# Mutating a nanobody against an Arcobacteraceae helix-turn-helix regulator

The surface this nanobody covers combines the target's N-terminal helix, the end of a central helix and a stretch near the C terminus. The target is a helix-turn-helix transcriptional regulator from Arcobacteraceae, possibly just one domain of it. All structures and binding outcomes here are computed, not measured.

Target sequence: MSKINQNEDIQLYIQEIDKLGFDKSMFLNSSDVAKVIGVSESTLDNWRKQAIGIDYIIVGQRRYKYLKTKVAEYLARSNVKTV

Starting nanobody: QVQLVESGGGLVQAGGSLRLSCAVSGRLTLTHSAGWFRQAPGKEREFVATIKWVIGRTLYADSVKGRFTISRDTAKNMVFLQMNSLKIEDTALYYCAVGRFVEGFNPTSPEDYDYWGQGTQVTVSS

Modelled complex:
């Protein structure tokens, strides 16, 4: 997938995340991300423990915040073929 | 659970057209893609086309580019394959498939799709 197509896909995913009720949010919490991408919060927790998945920041000891753009970037690259 | 039912296959002369339909039961989300695969007798199942469910981004096998068009209707929960300029080589059992594609999965690989229909036969005669 070209960089141009990936950038277009990122914007389309942002629009779709906005339609799910996140149009006024810069960050999503773990519960929101789980709903958006269709996985359990336990799956997200395991991804964080394994240092994989979607980039996040930590607020306090256990509050995880995900930039909406990083969620969209993750969705956009999910069909990139790895060789 | 997702169930898939294909229709629209049949016998058609070379140069003709067919439109395949796939009714999807179940909710598809931002990580889902829907695809069409085909299998001719004695051959492996091969990729034809895929579409990202929500954003509509498509990808085609080189052998069908310019002749086949995948589309979907998210309101009716359906996937379509418009097949034009059909060739004898297109004769195969055509399958609709759905899978979730996150990092590490390949929408051109049949192994990475979770749900499959029963298939619909397309036969192209000279």
């Amino acid at each position: 997938m070209s960089k141009i197509n990936q950038n277009e896909d990122i914007q389309l995913y942002i629009q779709e995340i906005d339609k799910l009720g996140f149009d006024k949010s810069m960050f999503l919490n773990s519960s929101d991300v789980a709903k958006v991408i269709g996985v359990s919060e336990s799956t997200l927790d395991n991804w964080r423990k394994q240092a994989i998945g979607i980039d996040y920041i930590i607020v306090g000891q256990r509050r995880y915040k995900y930039l909406k753009t990083k969620v969209a970037e993750y969705l956009a690259r999910s069909n990139v073929k790895t060789v | 659970q997702v169930q898939l039912v294909e229709s629209g296959g049949g016998l058609v002369q070379a140069g003709g057209s067919l439109r395949l339909s796939c009714a999807v039961s179940g909710r598809l989300t931002l990580t889902h893609s829907a695809g069409w695969f085909r299998q001719a007798p004695g051959k492996e199942r091969e990729f034809v086309a895929t579409i990202k469910w929500v954003i509509g981004r498509t990808l085609y096998a080189d052998s069908v580019k310019g002749r086949f068009t995948i589309s979907r209707d998210t309101a009716k929960n359906m996937v379509f394959l418009q097949m034009n300029s059909l060739k004898i080589e297109d004769t195969a059992l055509y399958y609709c498939a759905v899978g979730r594609f996150v990092e590490g999965f390949n929408p051109t690989s049949p192994e990475d799709y979770d749900y499959w229909g029963q298939g619909t036969q397309v036969t192209v005669s000279s």

Numbering runs sequentially along each chain and follows no antibody scheme. Each mutant is compared with the reference, the best design up to that point.

## 1. F101L

Binder Phe101, in CDR3, hydrogen-bonds through its backbone to target Ser78. Predicted affinity after F101L stands about level with the reference, which is kept. Leu101 packs against Ser78, while binder Lys52 and Val102 lose contacts with target Asn79 and Tyr74. The aromatic ring seems dispensable at this stage.

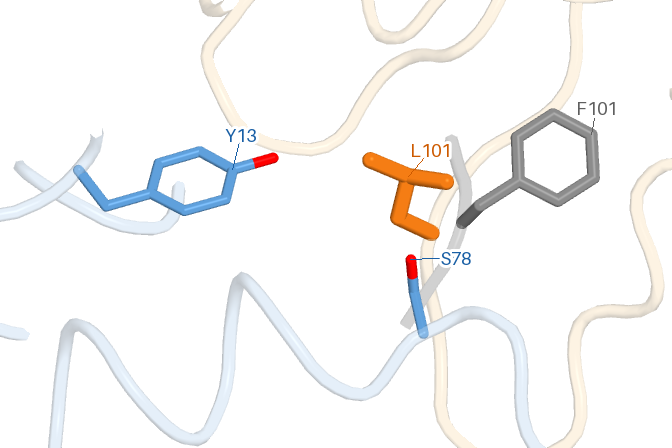
F101L near target Tyr13 and Ser78, with the old side chain gray, the new one orange and target residues blue. Throughout, dashed lines are the polar contacts of just the one model drawn; a bond that most other predictions lack is treated as absent in the text.

## 2. R57N

Binder Arg57, in CDR2, packs against target Asn5 and Asp9 and forms salt bridges with Glu8 and Asp9. Grafting R57N onto the reference loosens its predicted grip, so it is dropped. No reliable binding pose emerges. Short, neutral asparagine probably cannot replace the charge pairing.

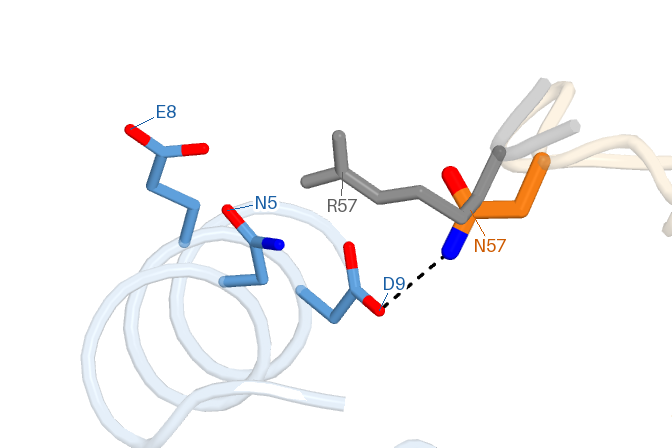
R57N with target Asn5, Glu8 and Asp9.

## 3. L30R

Binder Leu30, in CDR1, rests against target Tyr13, Glu16, Val36 and Leu75. With L30R, the binder is predicted to bind less tightly, and the reference stays. The mutant's placement is uncertain. Burying a charge in this mostly hydrophobic patch is likely costly, even with Glu16 nearby.

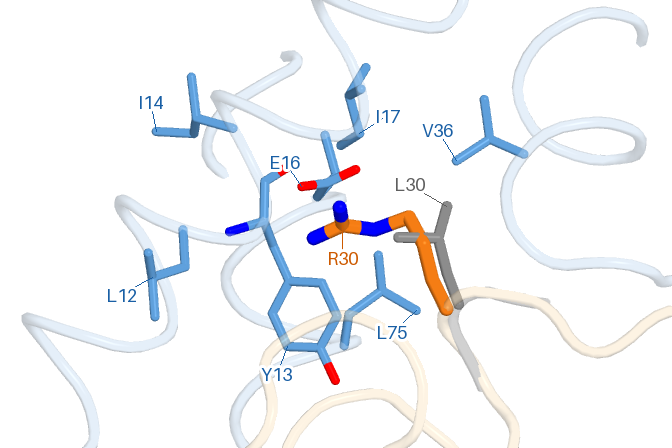
L30R overlaid on the earlier pose, with target Tyr13, Glu16, Val36 and Leu75.

## 4. R57Y

This mutation replaces binder Arg57, the partner of target Glu8 and Asp9, with tyrosine. Computed affinity after R57Y falls below the reference, so arginine stays. The model finds no convincing pose. Since a large neutral residue fares poorly, as the small one does, positive charge is probably what counts.

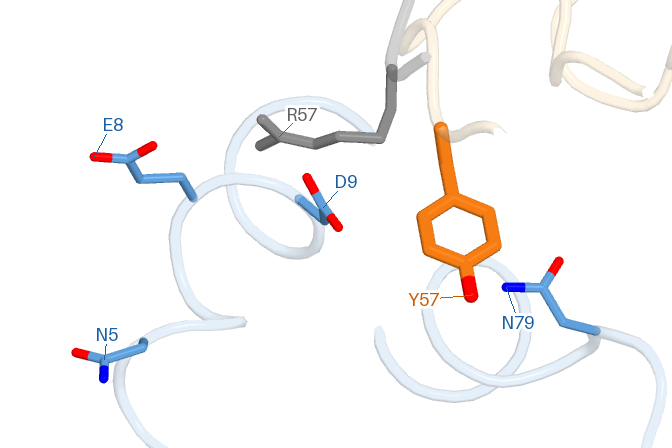
R57Y with target Asn5, Glu8, Asp9 and Asn79.

## 5. K52Y

Binder Lys52, in CDR2, packs against and hydrogen-bonds to target Asn79. Introducing K52Y weakens the modelled grip, and it is discarded. The complex has no dependable pose. A rigid ring may fit poorly where a slender, flexible lysine reaches the target.

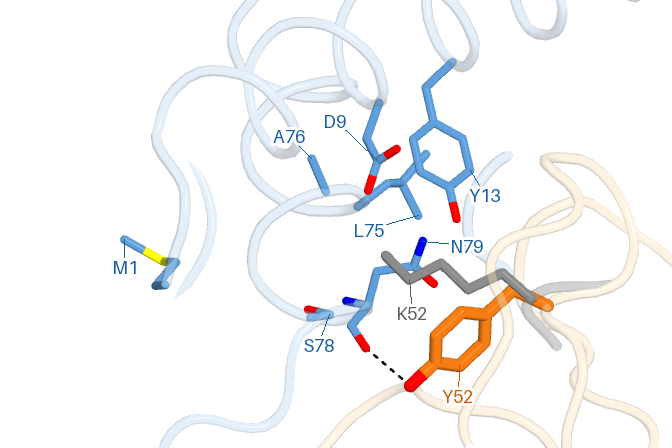
K52Y with target residues including Leu75, Ala76, Ser78 and Asn79.

## 6. I55K

Binder Ile55, in CDR2, lies against Asp9, Leu12 and Tyr13 on the target's first helix. With I55K, the binder is expected to hold less tightly, so isoleucine stays. No pose is trustworthy. Despite the neighboring acids, this spot apparently favors hydrophobic packing over another positive charge.

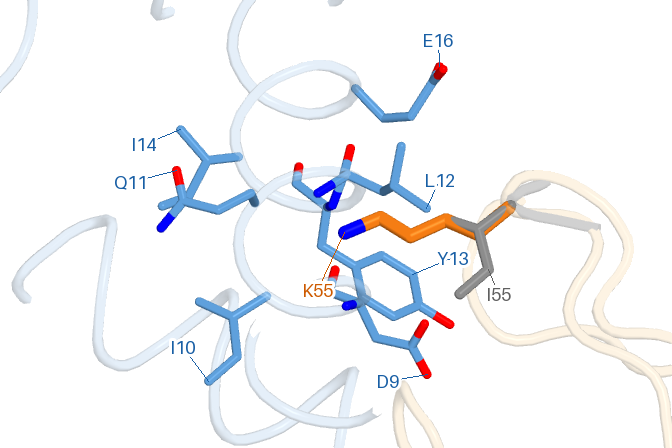
I55K overlaid on the earlier pose, with target Asp9, Leu12, Tyr13 and Glu16.

## 7. F101T

Threonine replaces binder Phe101, whose backbone bonds to target Ser78. Predicted affinity after F101T roughly matches the reference, which is retained. Thr101 makes no lasting contact, but binder Thr31 gains a hydrogen bond to the backbone of target Ile37. Again, the ring appears to contribute little in this design.

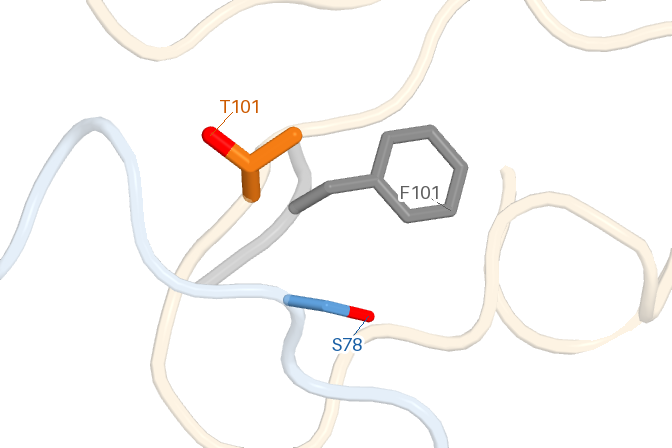
F101T beside target Ser78.

## 8. T108V

Binder Thr108, in CDR3, has no stable contact with the target. Grafting on T108V improves the predicted grip, and this mutant becomes the reference.

Val108 makes no stable contact either. Binder Phe101 now packs against target Leu75 and Ser78, and binder Glu103 against Trp47, while the Lys52–Asn79 bond and Val102–Tyr74 contact disappear. Swapping a hydroxyl for a methyl may act indirectly, by shifting how CDR3 sits.

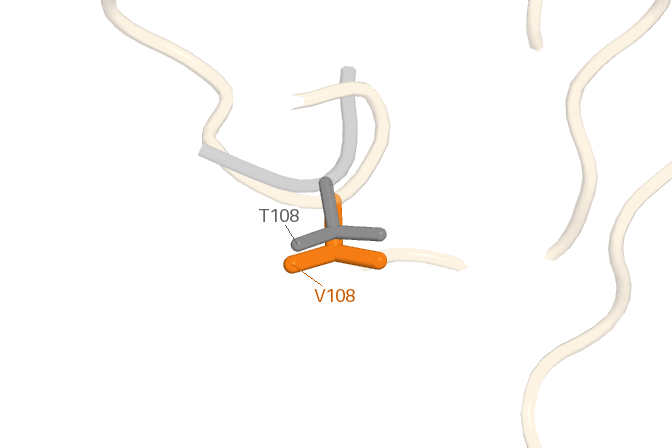
T108V, with no target residue close enough to draw.

## 9. P107L

Binder Pro107, in CDR3, only grazes target Asn79. With P107L, the binder is predicted to bind far more tightly, and the reference now carries P107L+T108V.

Leu107 packs against target Asn79 and Val80 and forms a backbone-to-backbone hydrogen bond with Asn79. Proline lacks an amide hydrogen and restricts the backbone, so replacing it plausibly allows this pairing while adding hydrophobic surface.

Elsewhere, binder Lys52 regains Asn79 and trades a bond to the target's Ala76 backbone for one to Arg77's. Binder Thr31 bonds to the Ile37 backbone, and Phe101 leaves Ser78.

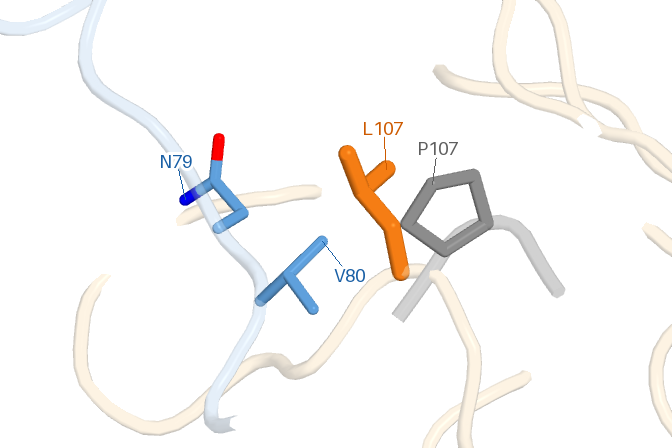
P107L with target Asn79 and Val80.

## 10. L30R

In the current reference, binder Leu30 touches target Tyr13, Glu16 and Leu20. Modelled affinity after L30R stands far below the reference, so it is set aside. Once more there is no credible pose, suggesting that the CDR3 changes cannot offset a charge in this patch.

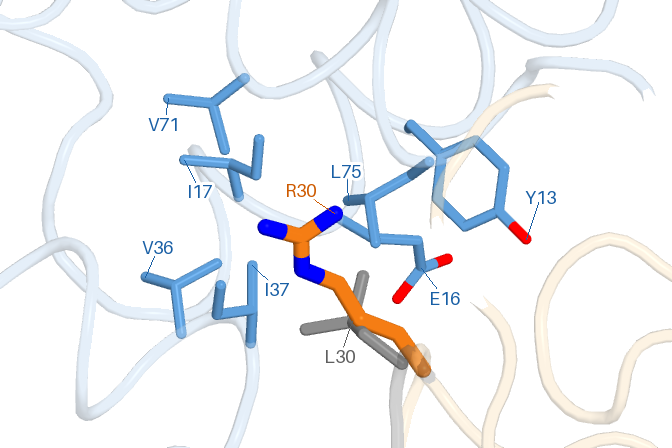
L30R overlaid on the earlier pose, with target Tyr13, Glu16, Val36 and Leu75.

## 11. L30I

Isoleucine replaces binder Leu30, which sits against target Tyr13, Glu16 and Leu20. Adding L30I strengthens the computed grip, making L30I+P107L+T108V the reference.

Ile30 packs against target Tyr13, Val36 and Leu75. Binder Val54 also reaches Tyr13, while Val102 loses a backbone bond to target Arg77. Branching closer to the backbone seems to suit the hydrophobic part of the patch.

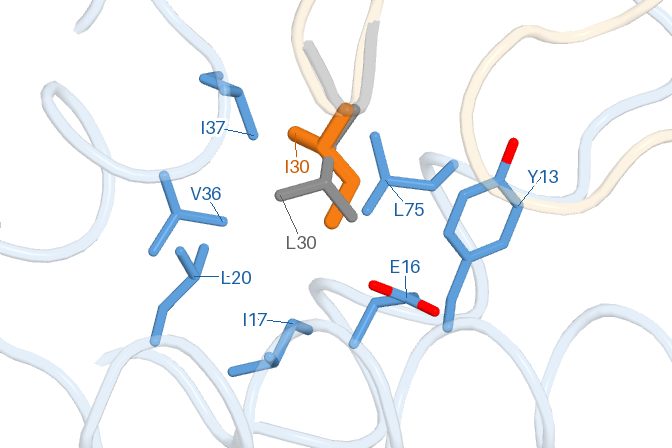
L30I with target Tyr13, Glu16, Leu20, Val36 and Leu75.

## 12. D114A

Binder Asp114, in CDR3, makes no persistent target contact. With D114A, the binder is predicted to bind about as tightly, and the reference is unchanged. Ala114 also stays clear of the target, so this charge probably matters little to the interface.

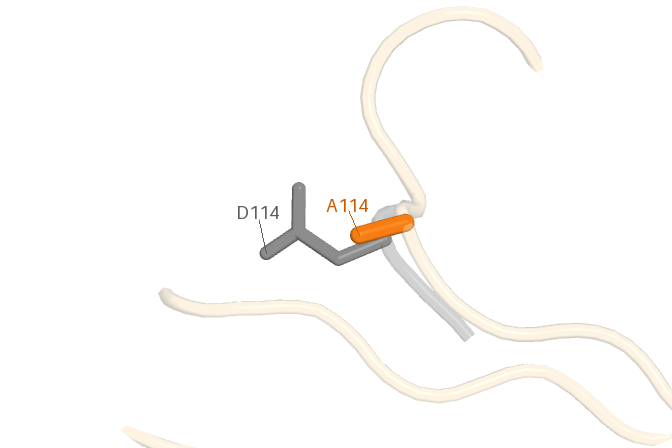
D114A, with no target residue within drawing range.

## 13. T31M

Binder Thr31, in CDR1, packs against target Ile37 and hydrogen-bonds to its backbone. Predicted affinity after T31M lies far below the reference, so threonine stays. The binder adopts a different pose, in which Met31 has no steady contact. Methionine may be too long for the original site.

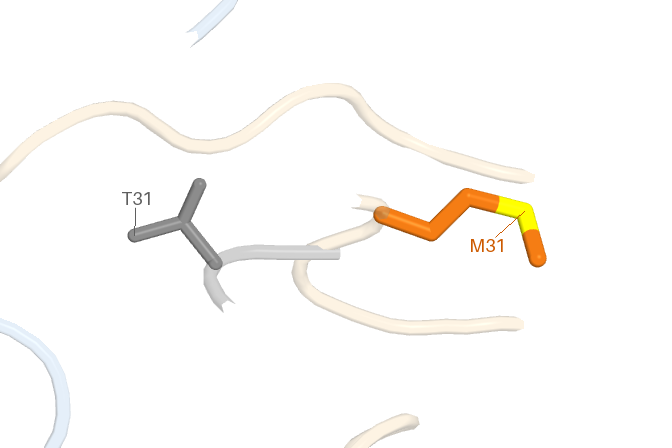
T31M with the old binder overlaid on the new pose and no target residue close enough to draw.

## 14. K52Y

Binder Lys52 now hydrogen-bonds to target Asn79 and the backbones of Leu75 and Arg77. Grafting on K52Y greatly loosens the predicted grip, and lysine is kept. The pose is again unresolved. Lysine's ammonium group can serve several oxygens at once, which a tyrosine hydroxyl is unlikely to match.

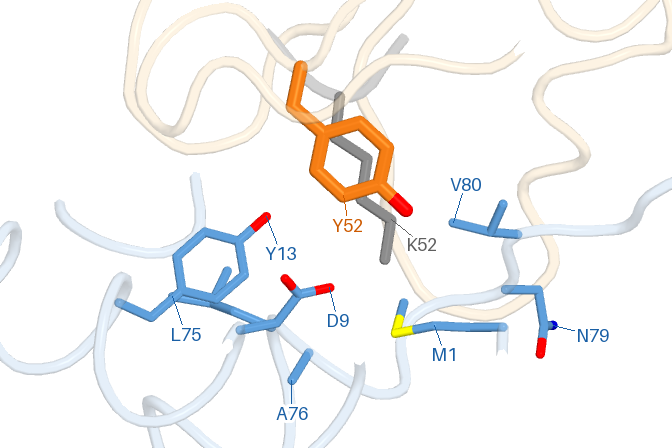
K52Y with target residues including Leu75, Ala76, Asn79 and Val80.

## 15. N106Y

Binder Asn106, in CDR3, brushes target Asn79, Val80 and Lys81. With N106Y, the binder is expected to bind far less tightly, so the mutation is dropped.

Tyr106 packs against target Ser78 and Val80 and pairs backbones with Asn79. Binder Phe105 also gains contacts with Asn79 and Lys81. However, binder Lys52 loses its bonds to Leu75 and Asn79, and Ile30 shifts from target Val36 to Leu20. The new contacts apparently come at the expense of more valuable ones.

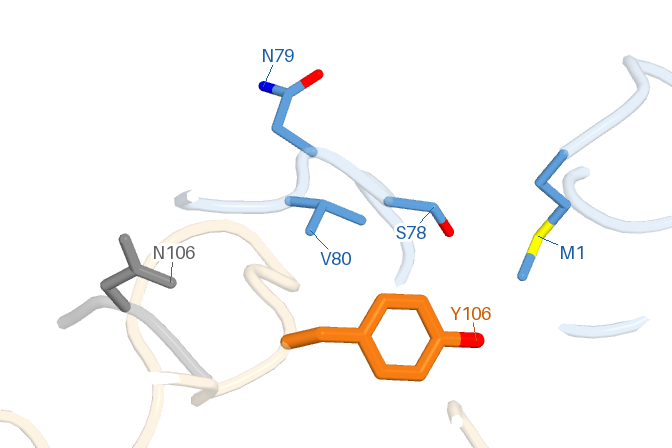
N106Y with the old binder overlaid on the new pose, beside target Ser78, Asn79 and Val80.

## 16. G104M

Binder Gly104, in CDR3, has only slight contact with target Lys81. Computed affinity after G104M is below the reference, so glycine remains.

Met104 finds no stable partner. Neighboring Glu103 gains a hydrogen bond to target Trp47 but loses bonds to Tyr74 and the Gly53 backbone, and binder Phe101 leaves Asn79. Glycine's flexibility may help the loop position Glu103.

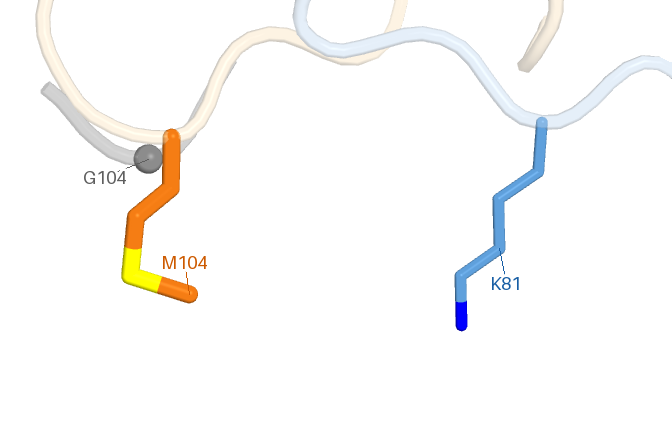
G104M beside target Lys81.

## 17. F101Y

Binder Phe101 now packs against target Leu75 and Asn79, with a backbone bond to Arg77. Introducing F101Y weakens the predicted grip, and the reference stands.

Tyr101 keeps Leu75 and hydrogen-bonds to target Tyr13, but the Lys52–Asn79 bond and Glu103's packing on Tyr74 are lost. Smaller residues are tolerated here in the starting design, so the added hydroxyl may pull the loop out of place.

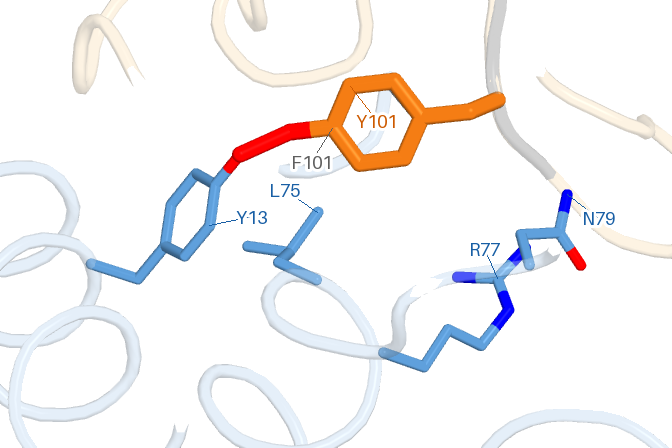
F101Y with target Tyr13, Leu75, Arg77 and Asn79.

## 18. T31A

Alanine replaces binder Thr31, which packs against target Ile37 and bonds to its backbone. With T31A, predicted binding is about as tight, so the reference is kept. Ala31 still touches Ile37, although both this position and binder Arg100 lose their bonds to its backbone. Taken with T31M, this suggests that small size matters more than the hydroxyl.

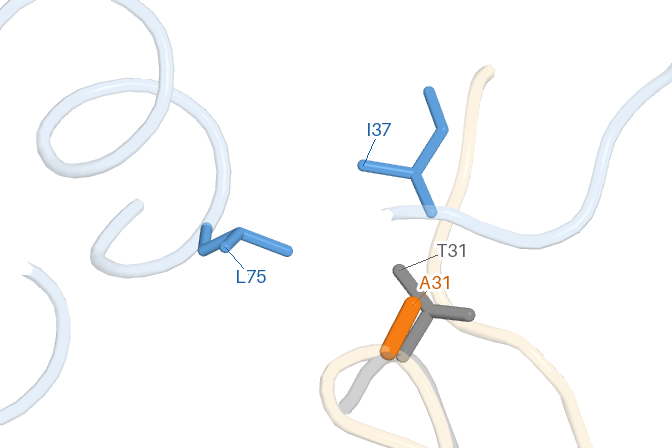
T31A with target Ile37 and Leu75.

## The resulting design

The best design is L30I+P107L+T108V. It is predicted to bind far better than the start, with a confidently modelled interface in which binder Val108 now also packs against target Val80.

Final nanobody: QVQLVESGGGLVQAGGSLRLSCAVSGRLTITHSAGWFRQAPGKEREFVATIKWVIGRTLYADSVKGRFTISRDTAKNMVFLQMNSLKIEDTALYYCAVGRFVEGFNLVSPEDYDYWGQGTQVTVSS

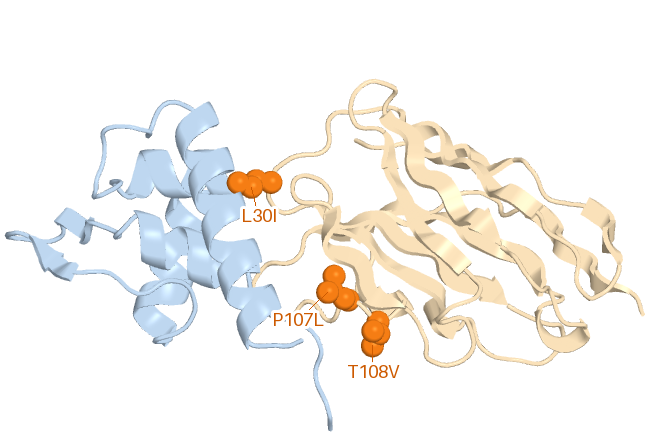
The final complex, with the target pale blue, the binder pale orange and the mutated side chains as orange spheres.

## What the predictions favor

On the target's first helix, the predictions favor positive charge at binder position 57, facing Glu8 and Asp9, and a hydrophobic residue at 55, against Leu12 and Tyr13. Position 30 does best with isoleucine, against target Tyr13, Val36 and Leu75. Position 31 should stay small beside target Ile37.

Along the target's C-terminal stretch, they favor lysine at binder position 52 for hydrogen bonding, leucine at 107 for backbone pairing and packing with Asn79 and Val80, and valine at 108. Glycine at 104 appears to support binder Glu103, which contacts target Trp47, Ile52, Gly53 and Tyr74 but is itself untested.

The predictions disfavor positive charge at 30 or 55, neutral replacements at 57, methionine at 31 or 104, and tyrosine at 52, 101 or 106. A new contact does not seem to help when it displaces the existing network.